# Side-chain chemistry at a nanobody interface with a peptidase M15C domain-containing protein

The target is a peptidase M15C domain-containing protein from unclassified Microviridae: MRAPFAPPNDARANLRSLQDMDFLKTRKYEEQQWRATRKGGHLLIVEFEKAFIKRLKEEGIPAFCHAMVRTKEDQRAAFKGGFSNFDGSQPFVHEHCAIDVIHSIYGWNMSRSQWLIFGHLGKEVAKMREIDIVWGGDWRSKRWPEGDPAHWELANWRERALEVLR

The starting nanobody, numbered sequentially along its chain, is: QVQLVESGGGLVQPGGSLRLSCAASGRDGDFNFFSALAWFRQAPGQGLEAVATIRVNDGSTYYADSVKGRFTISRDNSKNTLYLQMNSLRAEDTAVYYCAAKSGPFGPFEYWGQGTLVTVSS

A model of the two together, with the target as the first chain:
Amino acid sequence: MRAPFAPPNDARANLRSLQDMDFLKTRKYEEQQWRATRKGGHLLIVEFEKAFIKRLKEEGIPAFCHAMVRTKEDQRAAFKGGFSNFDGSQPFVHEHCAIDVIHSIYGWNMSRSQWLIFGHLGKEVAKMREIDIVWGGDWRSKRWPEGDPAHWELANWRERALEVLR
Amino acid sequence: QVQLVESGGGLVQPGGSLRLSCAASGRDGDFNFFSALAWFRQAPGQGLEAVATIRVNDGSTYYADSVKGRFTISRDNSKNTLYLQMNSLRAEDTAVYYCAAKSGPFGPFEYWGQGTLVTVSS
Repeated sequence: MRAPFAPPNDARANLRSLQDMDFLKTRKYEEQQWRATRKGGHLLIVEFEKAFIKRLKEEGIPAFCHAMVRTKEDQRAAFKGGFSNFDGSQPFVHEHCAIDVIHSIYGWNMSRSQWLIFGHLGKEVAKMREIDIVWGGDWRSKRWPEGDPAHWELANWRERALEVLR
Repeated sequence: QVQLVESGGGLVQPGGSLRLSCAASGRDGDFNFFSALAWFRQAPGQGLEAVATIRVNDGSTYYADSVKGRFTISRDNSKNTLYLQMNSLRAEDTAVYYCAAKSGPFGPFEYWGQGTLVTVSS
């Protein structure tokens, strides 16, 4: 069992706001853990996902992987509807090497300070397991000034996605 | 399982206003579980045009230049509803309007409503 996360004093209210020990016992929380398909995901992102969800649970934070692998069929359906630039003929980050992790109750609707707790714990997990990870919450752009804080992907995902496809 | 249903379309004169609504239902229909929500439109014989987008995590918005200043996207978390307020309507705004949602900001909009027709005509 890892030592409990001990955030700075100014982050403790944000940590408490994410905690819900009763929700962790619910059938809904259990069902959320099967939301994403893991078949076809790279070994390292699957390992990261499991360790990250477990680490959040140890802190009393209910969370789940909302998306991991999009099948070529799902991508083709989106393409045929005119809503994607990709027809599924090339590796795509979410096919094999990325996940979205969100809060079980709040979903994406969290403050920057709340997301930073996810960011810290996910980076801790990646370091402990020696997985080279990239957190989308560190990204900045004109359209997405706060990045993509649910998003986690393997470093060098293009190379690693090819490892899955062989 | 997500179902998106638009309402509020209809016939309106140029210069008029309409408010479109989009409600989500189904097991996975809570808008907090999508990264972004949007309105698209498709005029007869034209391709889809992104009209307005709103990010769930911070409420930031994007508007097509053709509607900026006239249209406002918003949502009400307590009602699980997305809105498009359309003011100063013009004939070229005539289209079928679609509500859409996506899981992550870098992926496609995966979930779509059936559309609601807006006709701007005298």

None of these binders has been made or assayed, and all structures and outcomes are computed.

## The CDR1 and CDR2 loops

The first round introduces p.Asp28Gly into CDR1 of the starting design, which has no reliable pose from which to read contacts. The variant underperforms in silico and is discarded. It cannot be placed reliably either, so the result has no structural explanation.

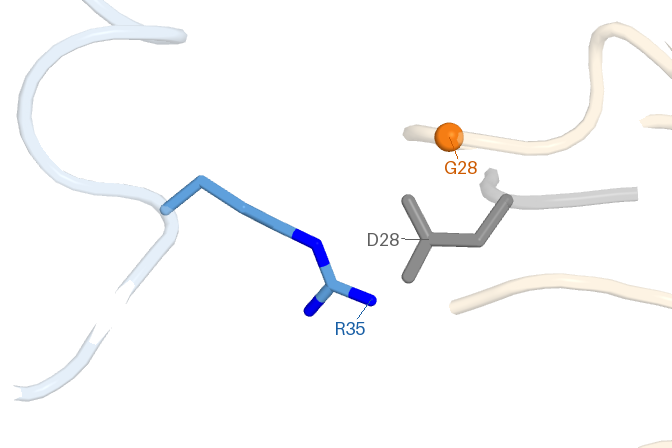
The p.Asp28Gly edit and target Arg35, with the old side chain in gray, the new in orange and the target in blue. Dashes in these pictures mark polar contacts in a single prediction; the text goes by what most predictions agree on, which may be fewer bonds.

In CDR2, p.Asp58Tyr replaces another aspartate whose partners are unknown. This variant is a far better predicted binder and becomes the parent sequence. A defined pose emerges, with Tyr58 lying against target Ser111, Arg112, Trp115, Glu146 and Pro149. The ring probably supplies a broad packing surface, and removing a negative charge near Glu146 may also help.

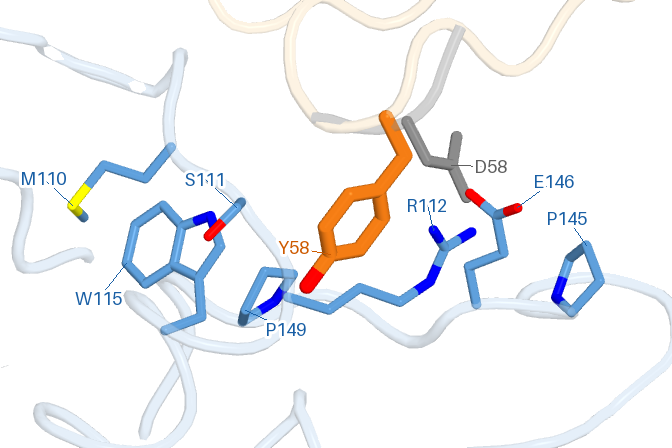
The p.Asp58Tyr edit among target Ser111, Arg112, Trp115, Glu146 and Pro149.

The edit p.Phe33Thr shortens a CDR1 side chain that rests on target Phe64, Ile102, Ser104, Ile105 and Gly107. It comes out far behind in the prediction and is dropped. No dependable pose remains, suggesting that threonine is too small and polar to hold this largely hydrophobic patch.

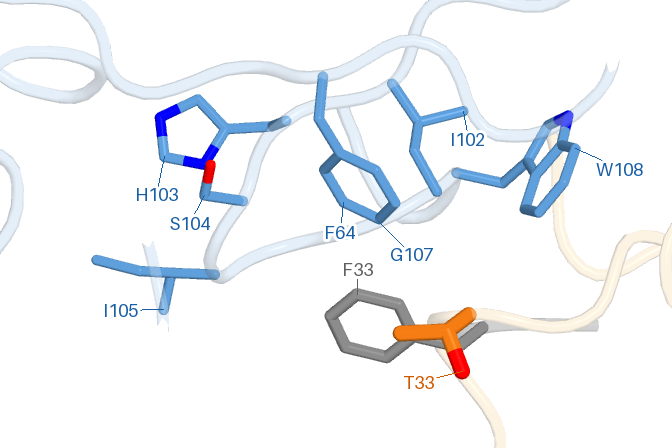
The p.Phe33Thr edit with target Phe64, Ile102, Ser104, Ile105 and Gly107.

## The target surface at Asp100 and Trp115

In CDR3, p.Gly104Ala adds a methyl group to a residue that only grazes target Asp100. The prediction is essentially unchanged, and glycine stays. Alanine makes the same marginal contact, while a new one between binder Phe109 and target Phe83 brings no evident benefit.

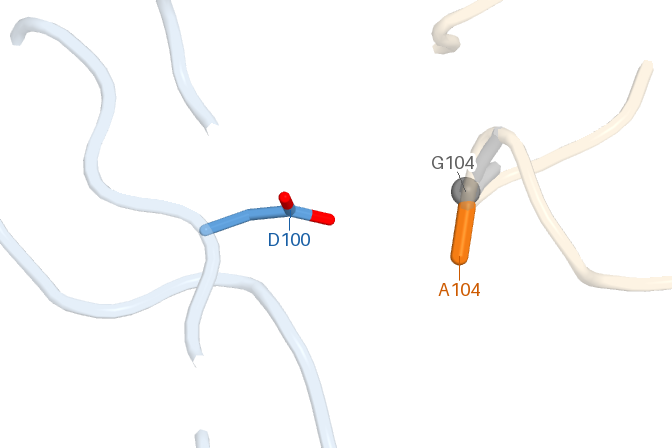
The p.Gly104Ala edit beside target Asp100.

Next, p.Tyr58Gly removes the binder ring that contacts target Ser111, Arg112, Trp115, Glu146 and Pro149. The edit is computed to be unfavorable. Glycine merely brushes Glu146, and binder Phe106 loses target His151. New polar links from binder Asp28, Phe33 and Asn57 to target Arg35, His66 and Trp115, respectively, apparently cannot replace the lost packing.

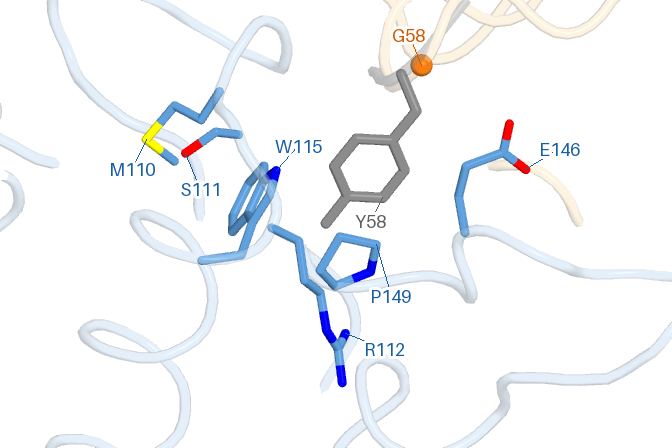
The p.Tyr58Gly edit with target Arg112, Trp115 and Glu146.

With p.Tyr58Arg, the same tyrosine on the Trp115 patch gives way to a long, positively charged side chain. The variant underperforms by a wide margin in silico and has no trustworthy pose. Although arginine could in principle pair with target Glu146, it lacks the aromatic ring and may be repelled by target Arg112.

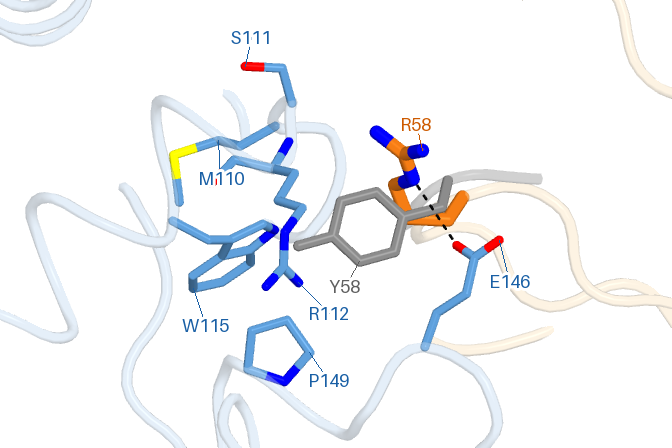
The p.Tyr58Arg edit with target Arg112, Trp115 and Glu146.

The edit p.Tyr58Pro exchanges that tyrosine and its contacts for a compact, rigid residue. The result is a much poorer predicted binder, so the parent sequence keeps Tyr58. The binding geometry again becomes uncertain. Because glycine is less damaging, proline may distort CDR2 as well as forfeit the packing.

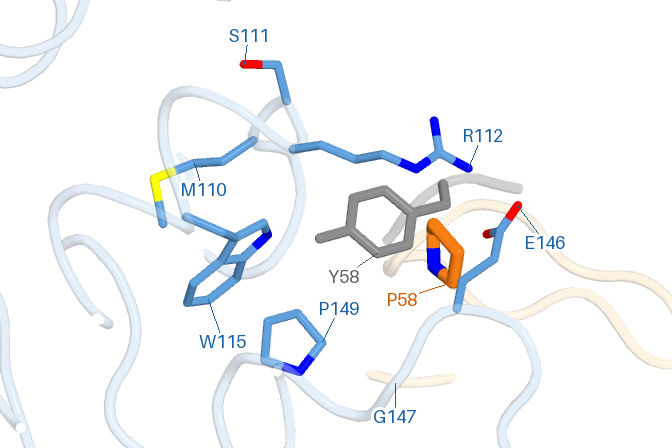
The p.Tyr58Pro variant laid onto the earlier design's pose, with target Arg112, Trp115 and Pro149.

## The CDR3 face and target Trp108

In p.Phe109Ala, CDR3 loses a ring that has no persistent target contact. The variant is level with the parent sequence in the prediction and is not retained. Alanine likewise finds no lasting partner, although the pose shifts and the backbone of binder Phe33 gains a hydrogen bond to target His66. The ring at 109 appears dispensable.

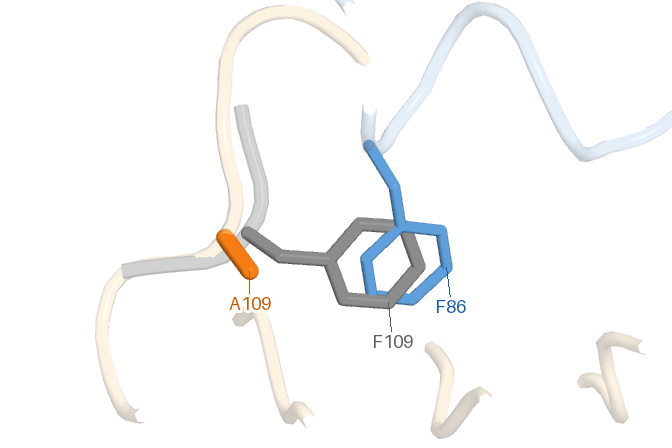
The p.Phe109Ala edit and target Phe86, with the old binder laid onto the new pose.

The edit p.Gly107Phe enlarges a CDR3 residue that lightly touches target Arg70 and Phe83. This variant outperforms the parent sequence in silico and replaces it. The new ring settles against target Ala67 and Arg70, while binder Phe106 gains contact with target Phe92. Phenylalanine probably fills space left empty by glycine, and aromatic faces generally pair well with arginine.

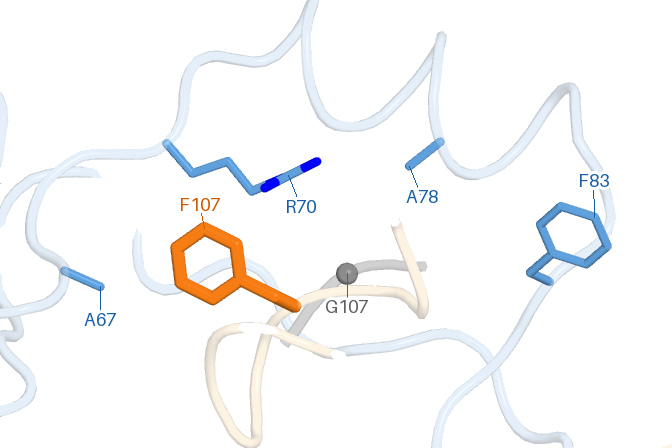
The p.Gly107Phe edit among target Ala67, Arg70, Ala78 and Phe83.

In CDR1, p.Ser35Ile alters a small residue lying against target Trp108. It is computed to be unfavorable, and serine stays. Isoleucine still meets Trp108, but binder Asn57 loses target Pro149 and binder Phe106 loses target Phe92. The branched side chain may push the neighboring loops out of position.

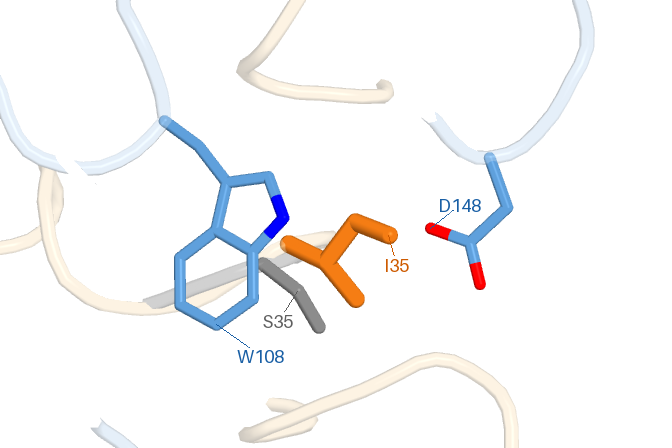
The p.Ser35Ile edit with target Trp108 and Asp148.

The following round, p.Phe106Trp, expands a CDR3 ring that sits among target Phe92, His94, Trp144 and His151. Predicted binding is about the same, so phenylalanine remains. Tryptophan contacts target Val93, His94, Trp139, Trp144 and His151 and forms hydrogen bonds to Asp148 and His151. The site seems to accept either aromatic, perhaps because the added bonds only repay the cost of displacing water.

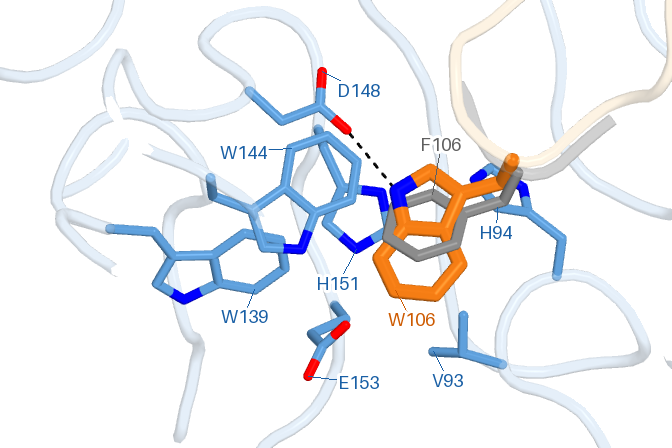
The p.Phe106Trp edit among target His94, Trp139, Trp144, Asp148 and His151.

Beside it, p.Pro105Asp replaces a binder proline that touches target Trp108, Trp144 and Asp148. The variant comes out ahead in the prediction and is the new parent sequence. Aspartate keeps the Trp144 and Asp148 contacts, despite sharing the latter's charge. Binder Arg55 trades packing against target Trp144 for a hydrogen bond to the backbone of target Gly147, and binder Tyr58 loses target Pro149. The new bond or a freer loop may contribute, but these contacts do not readily explain the gain.

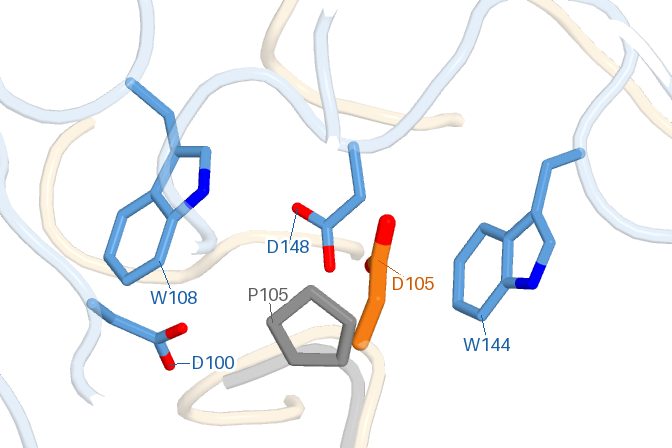
The p.Pro105Asp edit with target Trp108, Trp144 and Asp148.

## The Phe64 patch and the target's polar side chains

The edit p.Phe33Tyr adds a hydroxyl to the binder residue that now lies against target Phe64, Ser104, Ile105 and Gly107 and bonds to His66 through its backbone. It is computed to be neutral and is not adopted. Tyrosine packs against target Phe64, Ile102 and Gly107, keeps the His66 bond, and adds hydrogen bonds to Gln32 and the Ser104 backbone. The shared ring therefore seems to matter more than the hydroxyl.

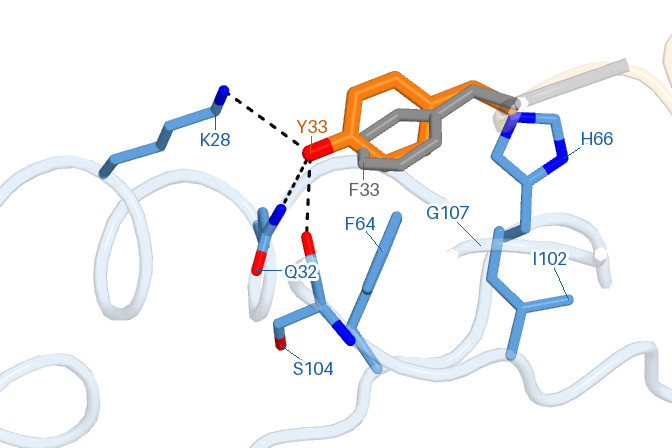
The p.Phe33Tyr edit with target Gln32, Phe64, His66 and Ser104.

At the same position, p.Phe33Pro removes the ring from the Phe64 patch and constrains the backbone that bonds to His66. The variant falls far behind in the prediction and is discarded. Proline only skims target His66 and Trp108. As with threonine, lost aromatic packing is the likely cause, possibly compounded here by the missing backbone hydrogen bond.

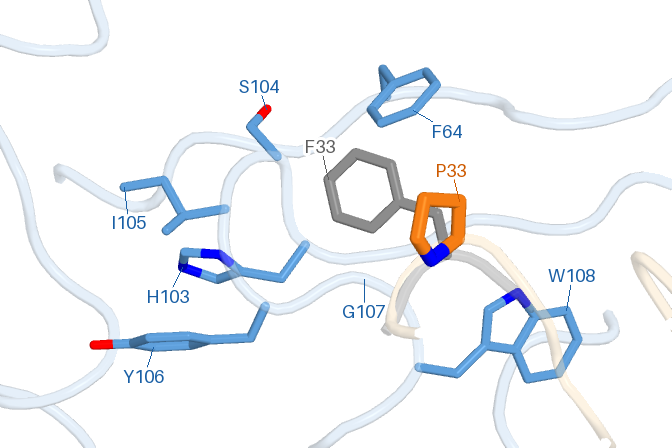
The p.Phe33Pro edit with target Phe64, Ile105, Gly107 and Trp108.

In CDR3, p.Glu110Thr replaces a glutamate that forms a salt bridge with target Arg70. The computed outcome hardly changes, and the parent sequence stands. Threonine makes no sustained contact, which suggests that the bridge contributes little, as is common when water competes for charged groups.

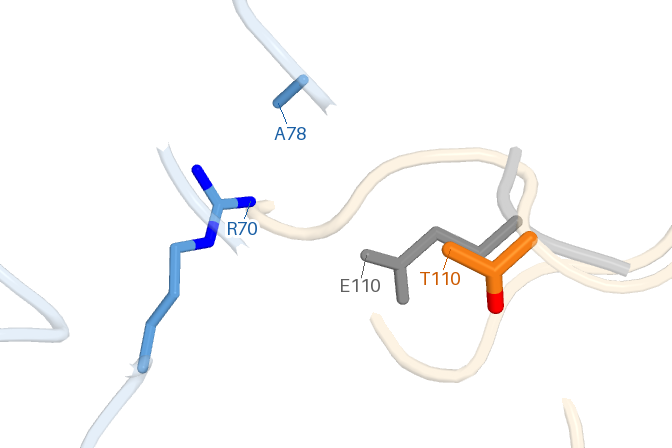
The p.Glu110Thr edit with target Arg70 and Ala78.

The edit p.Tyr58Asp restores the starting residue where the binder's tyrosine now meets target Ser111, Arg112, Trp115 and Glu146. This gives a poorer predicted binder, and tyrosine is kept. Aspartate touches only Glu146, which loses its hydrogen bond to binder Ser60, although binder Asp105 gains one to target Trp144. Reduced packing and neighboring negative charges are plausible causes. A pose survives this time, perhaps supported by the edited CDR3.

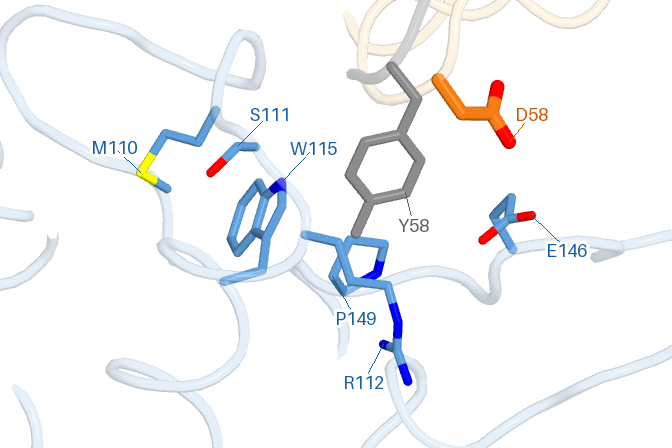
The p.Tyr58Asp edit with target Ser111, Arg112, Trp115 and Glu146.

With p.Ser103Asn, a larger polar residue replaces a CDR3 serine in glancing contact with target His66 and Trp108. The variant performs comparably in silico and is not carried forward. Asparagine packs more fully against His66, but this contact appears to add little.

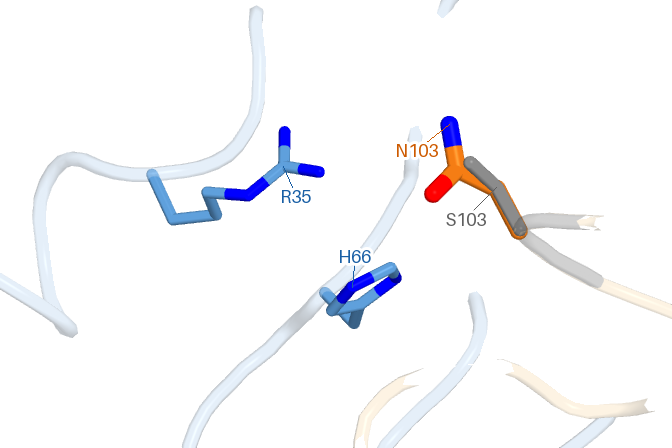
The p.Ser103Asn edit with target Arg35 and His66.

## The interface as a whole

The best design carries p.Asp58Tyr, p.Pro105Asp and p.Gly107Phe and is a far better predicted binder than the starting nanobody, with a confidently modelled interface.

Its sequence is: QVQLVESGGGLVQPGGSLRLSCAASGRDGDFNFFSALAWFRQAPGQGLEAVATIRVNYGSTYYADSVKGRFTISRDNSKNTLYLQMNSLRAEDTAVYYCAAKSGDFFPFEYWGQGTLVTVSS

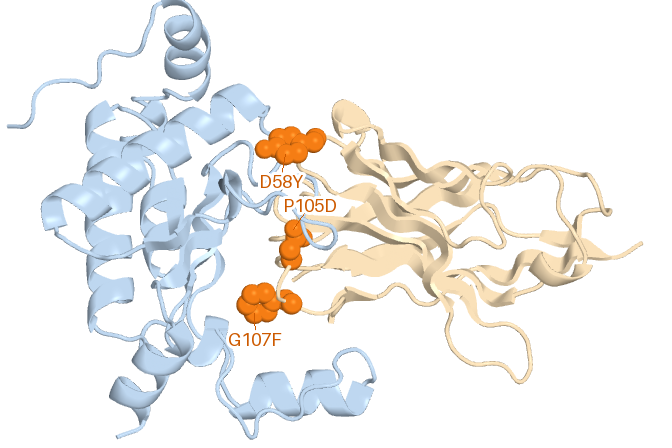
The final complex, with the target in pale blue, the binder in pale orange and side chains that differ from the start as orange spheres.

The predictions favor aromatic side chains on all three binder loops. In CDR1, position 33 takes phenylalanine or tyrosine against the target's Phe64 patch. In CDR2, tyrosine is the best residue tried at 58, facing target Arg112, Trp115 and Glu146. In CDR3, phenylalanine at 107 covers target Ala67 and Arg70, while either phenylalanine or tryptophan at 106 suits the site lined by target His94, Trp144 and His151. The binder's framework residues Leu48 and Trp112 also meet target Phe83, although no edit tests their importance.

Around these anchors, the predictions prefer serine to the bulkier isoleucine at binder position 35 and, for less clear reasons, aspartate to proline at 105. They disfavor threonine or proline at 33, and glycine, aspartate and especially arginine or proline at 58. Extra hydrogen bonds at 33 or 106 and the salt bridge at 110 make little computed difference, so well-placed aromatic packing is what this target most consistently rewards in the models.